# Fitting an antibody to an acidic face of a DUF6894 protein

Let's begin with the surface our antibody covers. Strands and a loop rich in acidic residues lie beside a helix that carries both kinds of charge, with a few hydrophobic side chains among them. This surface belongs to a DUF6894 domain-containing protein from Bradyrhizobium.

The target, possibly one domain of that protein, reads: MPRYYFDLRDDTGVALDEEGLELASSRAVQAEAAKSVADMARDAIVSAPAAGGRQSMAIDVRDARGPVMQVNFSFAIETFRTPSTSRDH

Our starting antibody Fv reads: VH: EVQLVQSGAEVKKPGESLKISCKGSGYNQRYHWIGWVRQMPGKGLEWMGMILPRNSYTYYSEKFKVQVTISADKSISTAYLQWSSLKASDTAMYYCARGGPHKRRPLKYWGQGTLVTVSS VL: DIVMTQTPLSLSVTPGQPASISCRSSQSLVDSEGRTYLHWYLQKPGQSPQLLIYEVSNRFSGVPDRFSGSGSGTDFTLKISRVEAEDVGVYYCMQSLEIPYTFGQGTKVEIK

This is the structural model for those sequences.
């Protein structure tokens, strides 16, 4: 099975995937990349305060021969009213 | 070669503050999740939390969330574990360990450990 | 939290004989893509833990082929085909499917 590497890219730079993952189909490669970018987005939301403007991130997929695909994701959070912090669950 | 070098053993009194360090060496160290693991005397391993030094994204085990602060200085490839007020029950060996750039990767490389002794 | 349960907690083995350690998780460690986030570590006496096996069955760099991992879902096994003196220590399984990551209690392996 070919080995694919899923590099993480965001506004702070690129983190190279050292291990990679053996996958048998392009559908499996795309699914793994999509899951990875979703994890990056969740990390950005959970770990940082909400801020204006867009955030962009990507998974750069490569194999032994070079680039294969890139999955891009961007989002923004718009606040219309500050959520209650003391009363609701 | 990937290495994680921790700060030296500490002997402290209850109520004192402490900040211990974990310095990584090797290419791209700041781009990997750095976890902290506690081992109380004679006990097993407990995952405390982790940080991505590149952007200071952090996760904590709820057990440790209010007891310690995890931080990093990416410019010197160093992660930190910090207490504002030590208790005798904080006496343990503390390891840092490097995961991957993605979450859920194994802890591949481990520091030598920092023994923290808190005596009343 | 996912609870990881190891059996046995202690094991005495004659040199050259096989050893087998079981790890059970309180819920499946398989993600939606079929990956299983179960890893094995060895802590030799007086040393830091070291990675042995990742994602069930993959040996980490430099780990002898006498170590093998198997299992699926919630039930996992680490096997040592021929125990050597250098294999003594405490073996831990760990899950990294969800935060907090959790370890088993450990299995102490001794030479008798």
């Amino acid at each position: 099975m070919p080995r694919y590497y899923f590099d993480l890219r965001d506004d702070t730079g690129v983190a190279l995937d050292e291990e990679g993952l053996e996958l048998a189909s392009s559908r499996a490669v795309q699914a793994e990349a999509a899951k990875s970018v979703a994890d990056m987005a969740r990390d950005a939301i959970v770990s940082a305060p909400a801020a204006g403007g867009r955030q962009s991130m990507a998974i750069d997929v490569r194999d032994a021969r070079g680039p294969v695909m890139q999955v891009n994701f961007s989002f923004a959070i718009e606040t219309f009213r500050t959520p209650s912090t003391s009363r609701d669950h | 070669e990937v290495q994680l070098v921790q700060s030296g053993a500490e002997v402290k009194k209850p109520g004192e503050s402490l900040k211990i360090s974990c310095k990584g060496s090797g290419y791209n160290q700041r781009y990997h999740w750095i976890g902290w693991v506690r081992q109380m005397p004679g006990k097993g391993l407990e995952w405390m939390g982790m940080i991505l030094p590149r952007n200071s994204y952090t996760y904590y085990s709820e057990k440790f969330k209010v007891q310690v602060t995890i931080s990093a200085d990416k410019s010197i490839s160093t992660a930190y574990l910090q207490w504002s007020s030590l208790k005798a029950s904080d006496t343990a060996m503390y390891y840092c360990a490097r995961g991957g750039p993605h979450k859920r990767r194994p802890l591949k490389y481990w520091g030598q450990g920092t023994l923290v002794t808190v005596s009343s | 939290d996912i609870v990881m349960t190891q059996t046995p907690l202690s094991l005495s083995v004659t040199p050259g004989q096989p050893a087998s350690i079981s790890c059970r998780s309180s819920q499946s460690l398989v993600d939606s893509e079929g990956r299983t986030y179960l890893h094995w570590y060895l802590q030799k006496p007086g040393q830091s833990p070291q990675l042995l096996i990742y994602e069930v069955s993959n040996r980490f760099s430099g780990v002898p082929d006498r170590f093998s991992g198997s299992g699926s879902g919630t039930d996992f096994t680490l096997k040592i085909s021929r125990v050597e003196a250098e294999d003594v220590g405490v073996y831990y399984c760990m899950q990294s499917l969800e935060i907090p990551y959790t370890f088993g209690q450990g299995t102490k392996v001794e030479i008798k």

Every structure and binding effect here is computed, and nothing has been measured. H: and L: mark the antibody's heavy and light chains, each numbered sequentially, and target residues have no prefix. Each candidate is made from the running best and compared with it.

## H:R54H

We start in CDR-H2, where histidine replaces H:Arg54, a salt-bridge partner of Asp10. Predicted binding is about the same, so the starting design stays.

The histidine only grazes Asp10. The pose shifts, and H:His102 gains a hydrogen bond to Ser36 while some packing on the helix is lost. The salt bridge may be dispensable, or the shift may compensate for it.

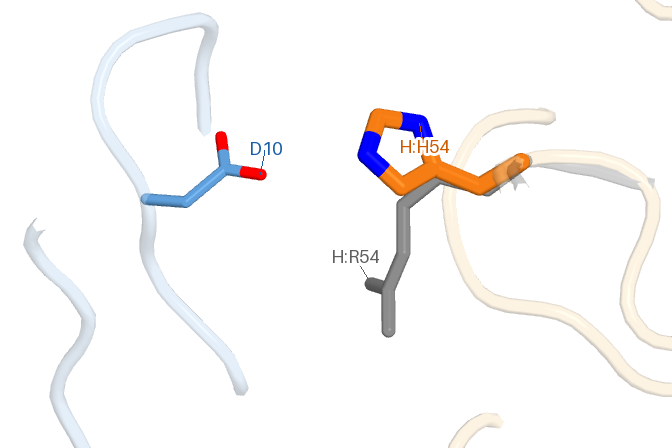
H:R54H beside Asp10, with the old binder laid onto the new pose, the old side chain gray, the new one orange and the target blue. In every panel, a dashed line is a polar contact in that particular model; only those that persist from model to model count as bonds in the text.

## H:Y57A

In the same loop, H:Tyr57 lies against Asp43, Ala44 and Ser47. Cutting it back to alanine is predicted to strengthen binding, and this candidate becomes the running best.

Alanine keeps only the Asp43 contact. Elsewhere, H:Tyr31 gains hydrogen bonds to Asp10 and Thr12, although L:Tyr37 loses its bond to Lys35. Removing the ring may let the antibody settle more favorably.

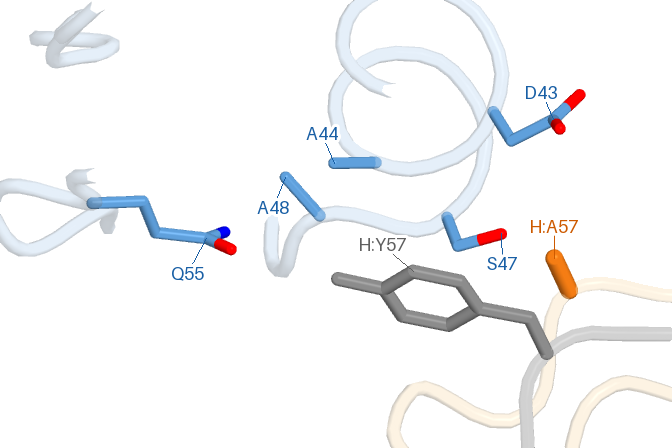
H:Y57A with Asp43, Ala44, Ser47, Ala48 and Gln55.

## H:Y59V

Nearby, H:Tyr59 hydrogen-bonds to Arg42 and Asp43, and the replacement is valine. Computed binding goes down sharply, so tyrosine stays.

This candidate yields no reliable pose, leaving us no new contacts to read. A short, branched side chain may be unable to support this edge of the interface.

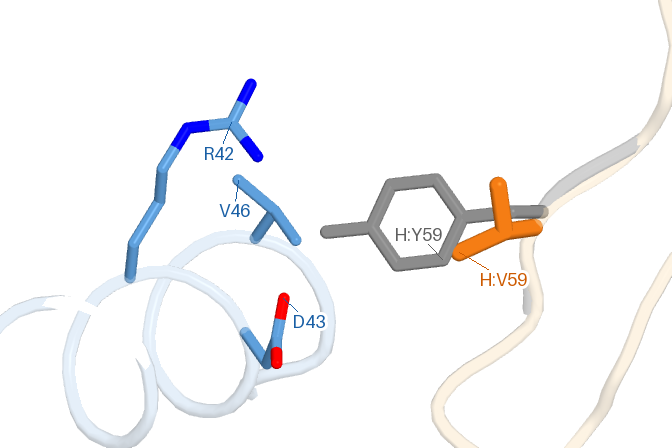
H:Y59V laid onto the earlier design's pose, near Arg42, Asp43 and Val46.

## L:R35V

Now to CDR-L1, where L:Arg35 touches Leu21 and forms a salt bridge with Glu32. With valine here, the modelled interaction gets stronger, and we carry the replacement forward.

Valine gives up the salt bridge but keeps Leu21. Meanwhile, H:Arg105 settles against Glu19 and Leu21, and L:Glu33 against Ala31. A compact hydrophobic group probably suits the leucine while leaving its neighbors room.

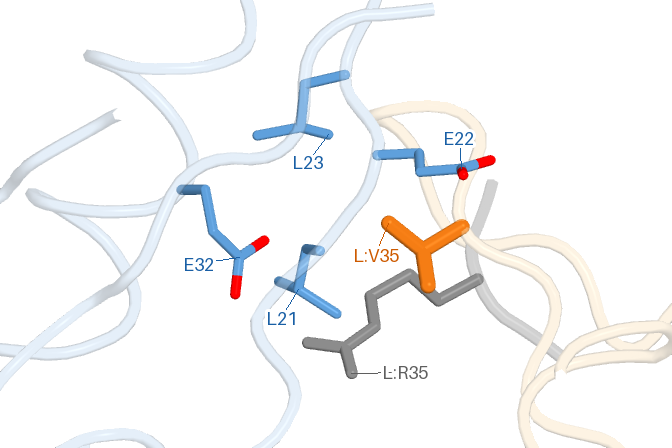
L:R35V with Leu21, Glu22, Leu23 and Glu32.

## H:W33N

H:Trp33, in CDR-H1, only brushes Asp43, and here it becomes asparagine. Predicted binding is weaker, so we keep tryptophan.

Asparagine finds no steady contact, and the antibody adopts a different pose. The large ring may help shape the binding site, a role its light contact would not reveal.

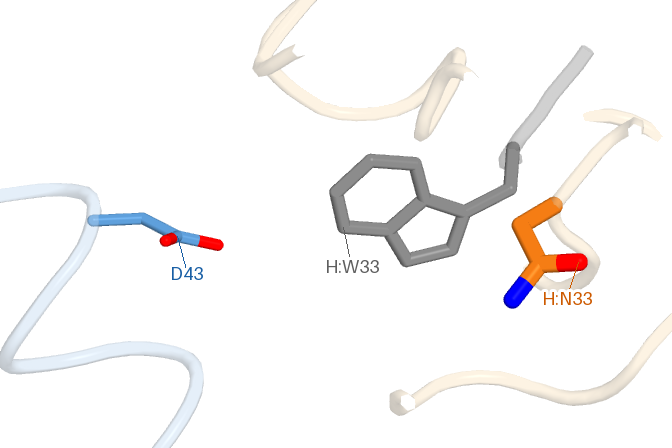
H:W33N beside Asp43.

## H:Y59H

We return to H:Tyr59, now hydrogen-bonded to Asp43, and put in histidine. Computed binding holds roughly level, and the running best stands.

Histidine scarcely reaches Asp43, while L:Asp31 gains a salt bridge to Lys35. Set beside the valine result, this suggests that a flat ring matters more here than the hydrogen bond does.

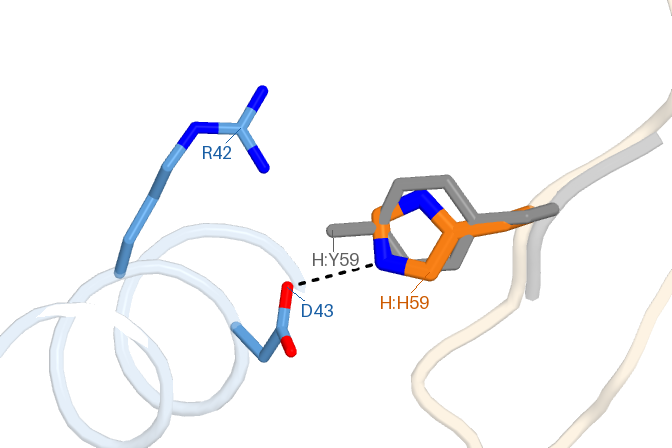
H:Y59H with Arg42 and Asp43.

## H:H102G

In CDR-H3, H:His102 rests on Phe6 and hydrogen-bonds to its backbone. This candidate has glycine instead. The modelled interaction gets much weaker, and histidine stays.

Glycine makes no lasting contact, and the losses spread: H:Pro101 leaves Ala15, and L:Val35 leaves Leu21. The loop has probably lost an anchor and become more flexible as well.

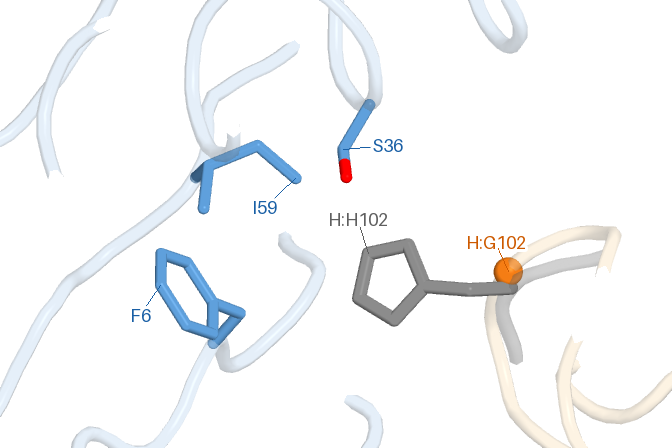
H:H102G with Phe6, Ser36 and Ile59.

## H:H102I

What about isoleucine in place of that histidine on Phe6? It is predicted to weaken binding, and we set it aside.

Isoleucine leans on Ser36 and keeps neither Phe6 contact. H:Lys103 loses its salt bridge to Asp39, and H:Arg104 comes close to the similarly charged Lys35. A likely difficulty is that a hydrocarbon side chain cannot hydrogen-bond to the strand.

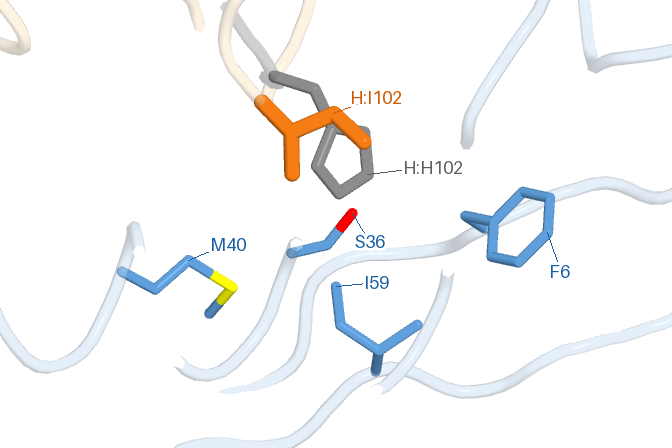
H:H102I with Phe6, Ser36, Met40 and Ile59.

## L:Y54G

The framework residue L:Tyr54 sits against Glu19. Replacing it with glycine leaves predicted binding essentially unchanged, so the running best keeps tyrosine.

Glycine has no stable contact, and H:Arg105 loses its hold on Glu19. However, L:Glu55 meets Leu21 and L:Asp31 pairs with Lys35, so gains may offset losses.

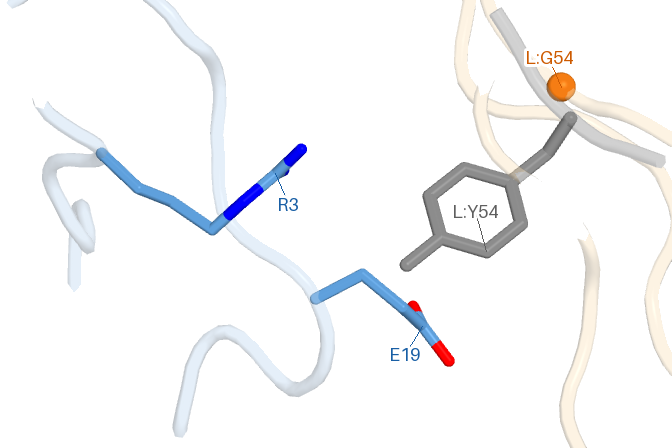
L:Y54G with Arg3 and Glu19.

## H:H102K

Back at H:His102, with its packing and backbone bond at Phe6, the replacement is lysine. Computed binding goes down, and histidine remains.

Lysine touches Phe6 and Leu8, forms a salt bridge with Glu32 and hydrogen-bonds to Ser36. Yet the backbone bond is gone, and H:Arg104 again approaches Lys35. The new contacts apparently cannot make up for those changes.

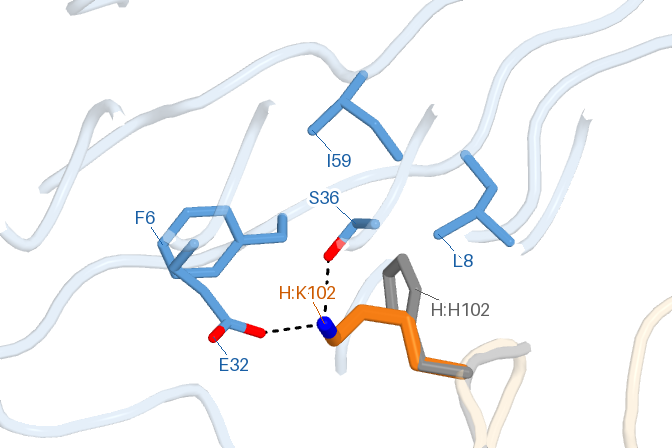
H:H102K with Phe6, Leu8, Glu32, Ser36 and Ile59.

## L:N58F

In CDR-L2, L:Asn58 hydrogen-bonds to Arg3, and this candidate makes it phenylalanine. The modelled interaction is about as strong as before, so asparagine stays.

The ring lies on Glu22 instead, and L:Asp31 pairs with Lys35. It looks like an even trade.

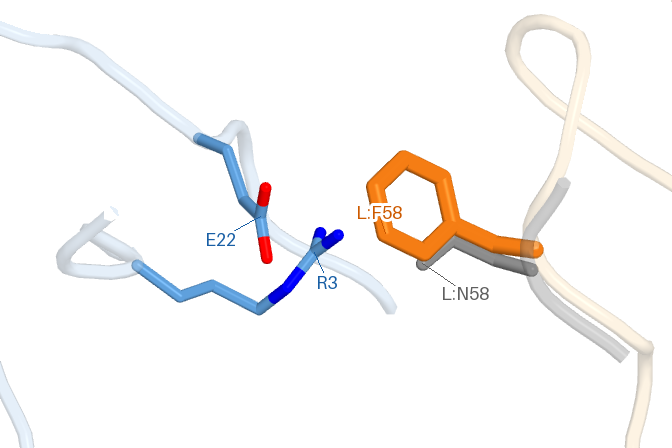
L:N58F with Arg3 and Glu22.

## H:H102F

Here phenylalanine replaces H:His102, the ring bonded to the Phe6 backbone. Predicted binding is weaker, and the running best is unchanged.

The new ring nestles among Phe6, Leu8, Ser36 and Ile59, while H:Arg104 nears Lys35. Glycine, isoleucine, lysine and phenylalanine all lose the backbone hydrogen bond, which makes that loss the simplest shared explanation.

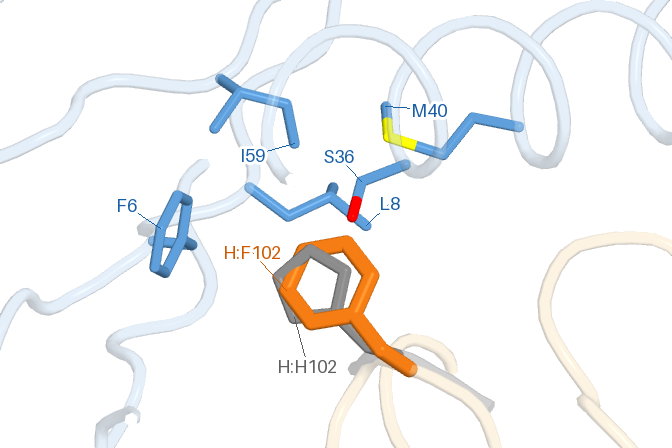
H:H102F with Phe6, Leu8, Ser36, Met40 and Ile59.

## H:P101I

Next door, H:Pro101 contacts Leu8 and Ala15. With isoleucine in its place, computed binding goes up, giving us a new running best.

Isoleucine lies across Asp7, Ala15 and Asp17. Its reach, or release from proline's backbone constraint, may improve the fit. The salt bridge from L:Asp31 to Lys35 also returns, but we have seen it in level and losing candidates, so it is unlikely to be the whole reason.

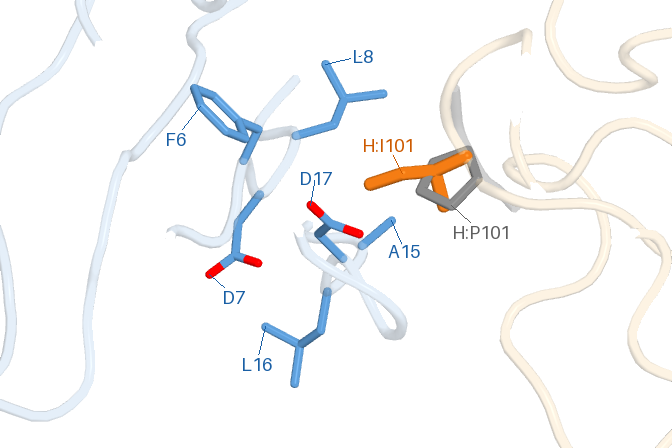
H:P101I with Phe6, Asp7, Leu8, Ala15, Leu16 and Asp17.

## H:R105N

Further along CDR-H3, H:Arg105 forms salt bridges with Asp17 and Glu19 and rests against Glu19 and Leu21. Asparagine here is predicted to weaken binding greatly, so arginine stays.

Asparagine only skims Glu19. Being short and neutral, it probably lacks both the reach and the charge that suit this acidic loop.

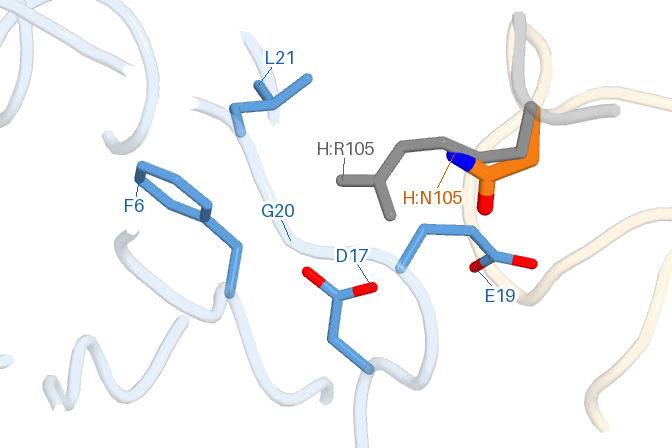
H:R105N with Phe6, Asp17, Glu19, Gly20 and Leu21.

## L:V35R

L:Val35 touches Leu21, and this candidate restores the original arginine. The modelled interaction gets weaker, and we keep valine.

Arginine regains the Glu32 salt bridge and contacts Leu21 and Leu23. But H:Arg105 loses its packing against Glu19, and L:Glu33 leaves Ala28 and Ala31. This largely mirrors the earlier replacement, supporting the idea that the long side chain disturbs its neighbors.

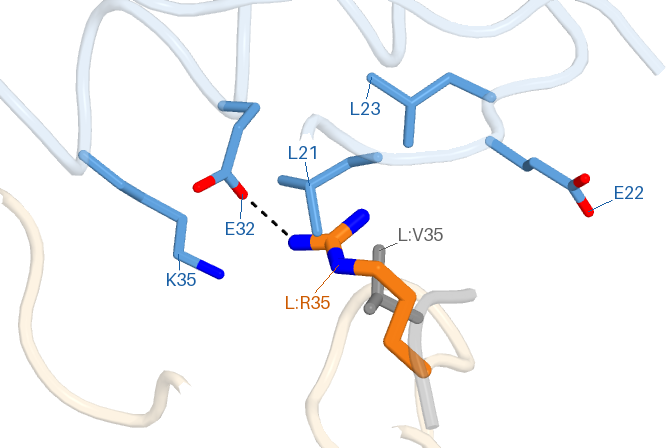
L:V35R with Leu21, Glu22, Leu23, Glu32 and Lys35.

## H:Y57A/H:P101I/L:R35V

The best design overall carries H:Y57A/H:P101I/L:R35V. Its predicted binding is far stronger than the starting design's, and its interface is modelled with confidence.

Its sequence reads: VH: EVQLVQSGAEVKKPGESLKISCKGSGYNQRYHWIGWVRQMPGKGLEWMGMILPRNSATYYSEKFKVQVTISADKSISTAYLQWSSLKASDTAMYYCARGGIHKRRPLKYWGQGTLVTVSS VL: DIVMTQTPLSLSVTPGQPASISCRSSQSLVDSEGVTYLHWYLQKPGQSPQLLIYEVSNRFSGVPDRFSGSGSGTDFTLKISRVEAEDVGVYYCMQSLEIPYTFGQGTKVEIK

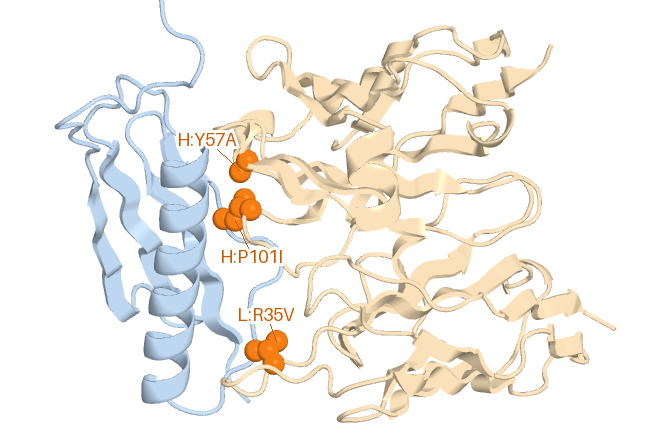
The whole final complex, with the target pale blue, the binder pale orange and the side chains of H:Y57A/H:P101I/L:R35V as orange spheres.

So what does this target want? The predictions favor long, positive side chains over its acidic loop, with H:Arg105 reaching Asp17 and Glu19. H:Arg98 and H:Lys108 also form salt bridges to that loop, H:Lys103 pairs with Asp43, and H:Tyr31 bonds to Asp10 and Thr12, though no replacement tests their importance.

Along the strands, the predictions favor histidine at H:102, bonded to the Phe6 backbone, and isoleucine at H:101. Near Asp43, they favor a small residue at H:57, tryptophan at H:33 and a ring at H:59. Against Leu21, they prefer a compact hydrophobic residue at L:35. H:54, L:54 and L:58 each tolerate the one replacement tried.

The predictions argue against making H:105 short and neutral, removing the rings at H:33 or H:59, trading the backbone bond at H:102 for more packing, and gaining a salt bridge at L:35 at the expense of the contacts around it.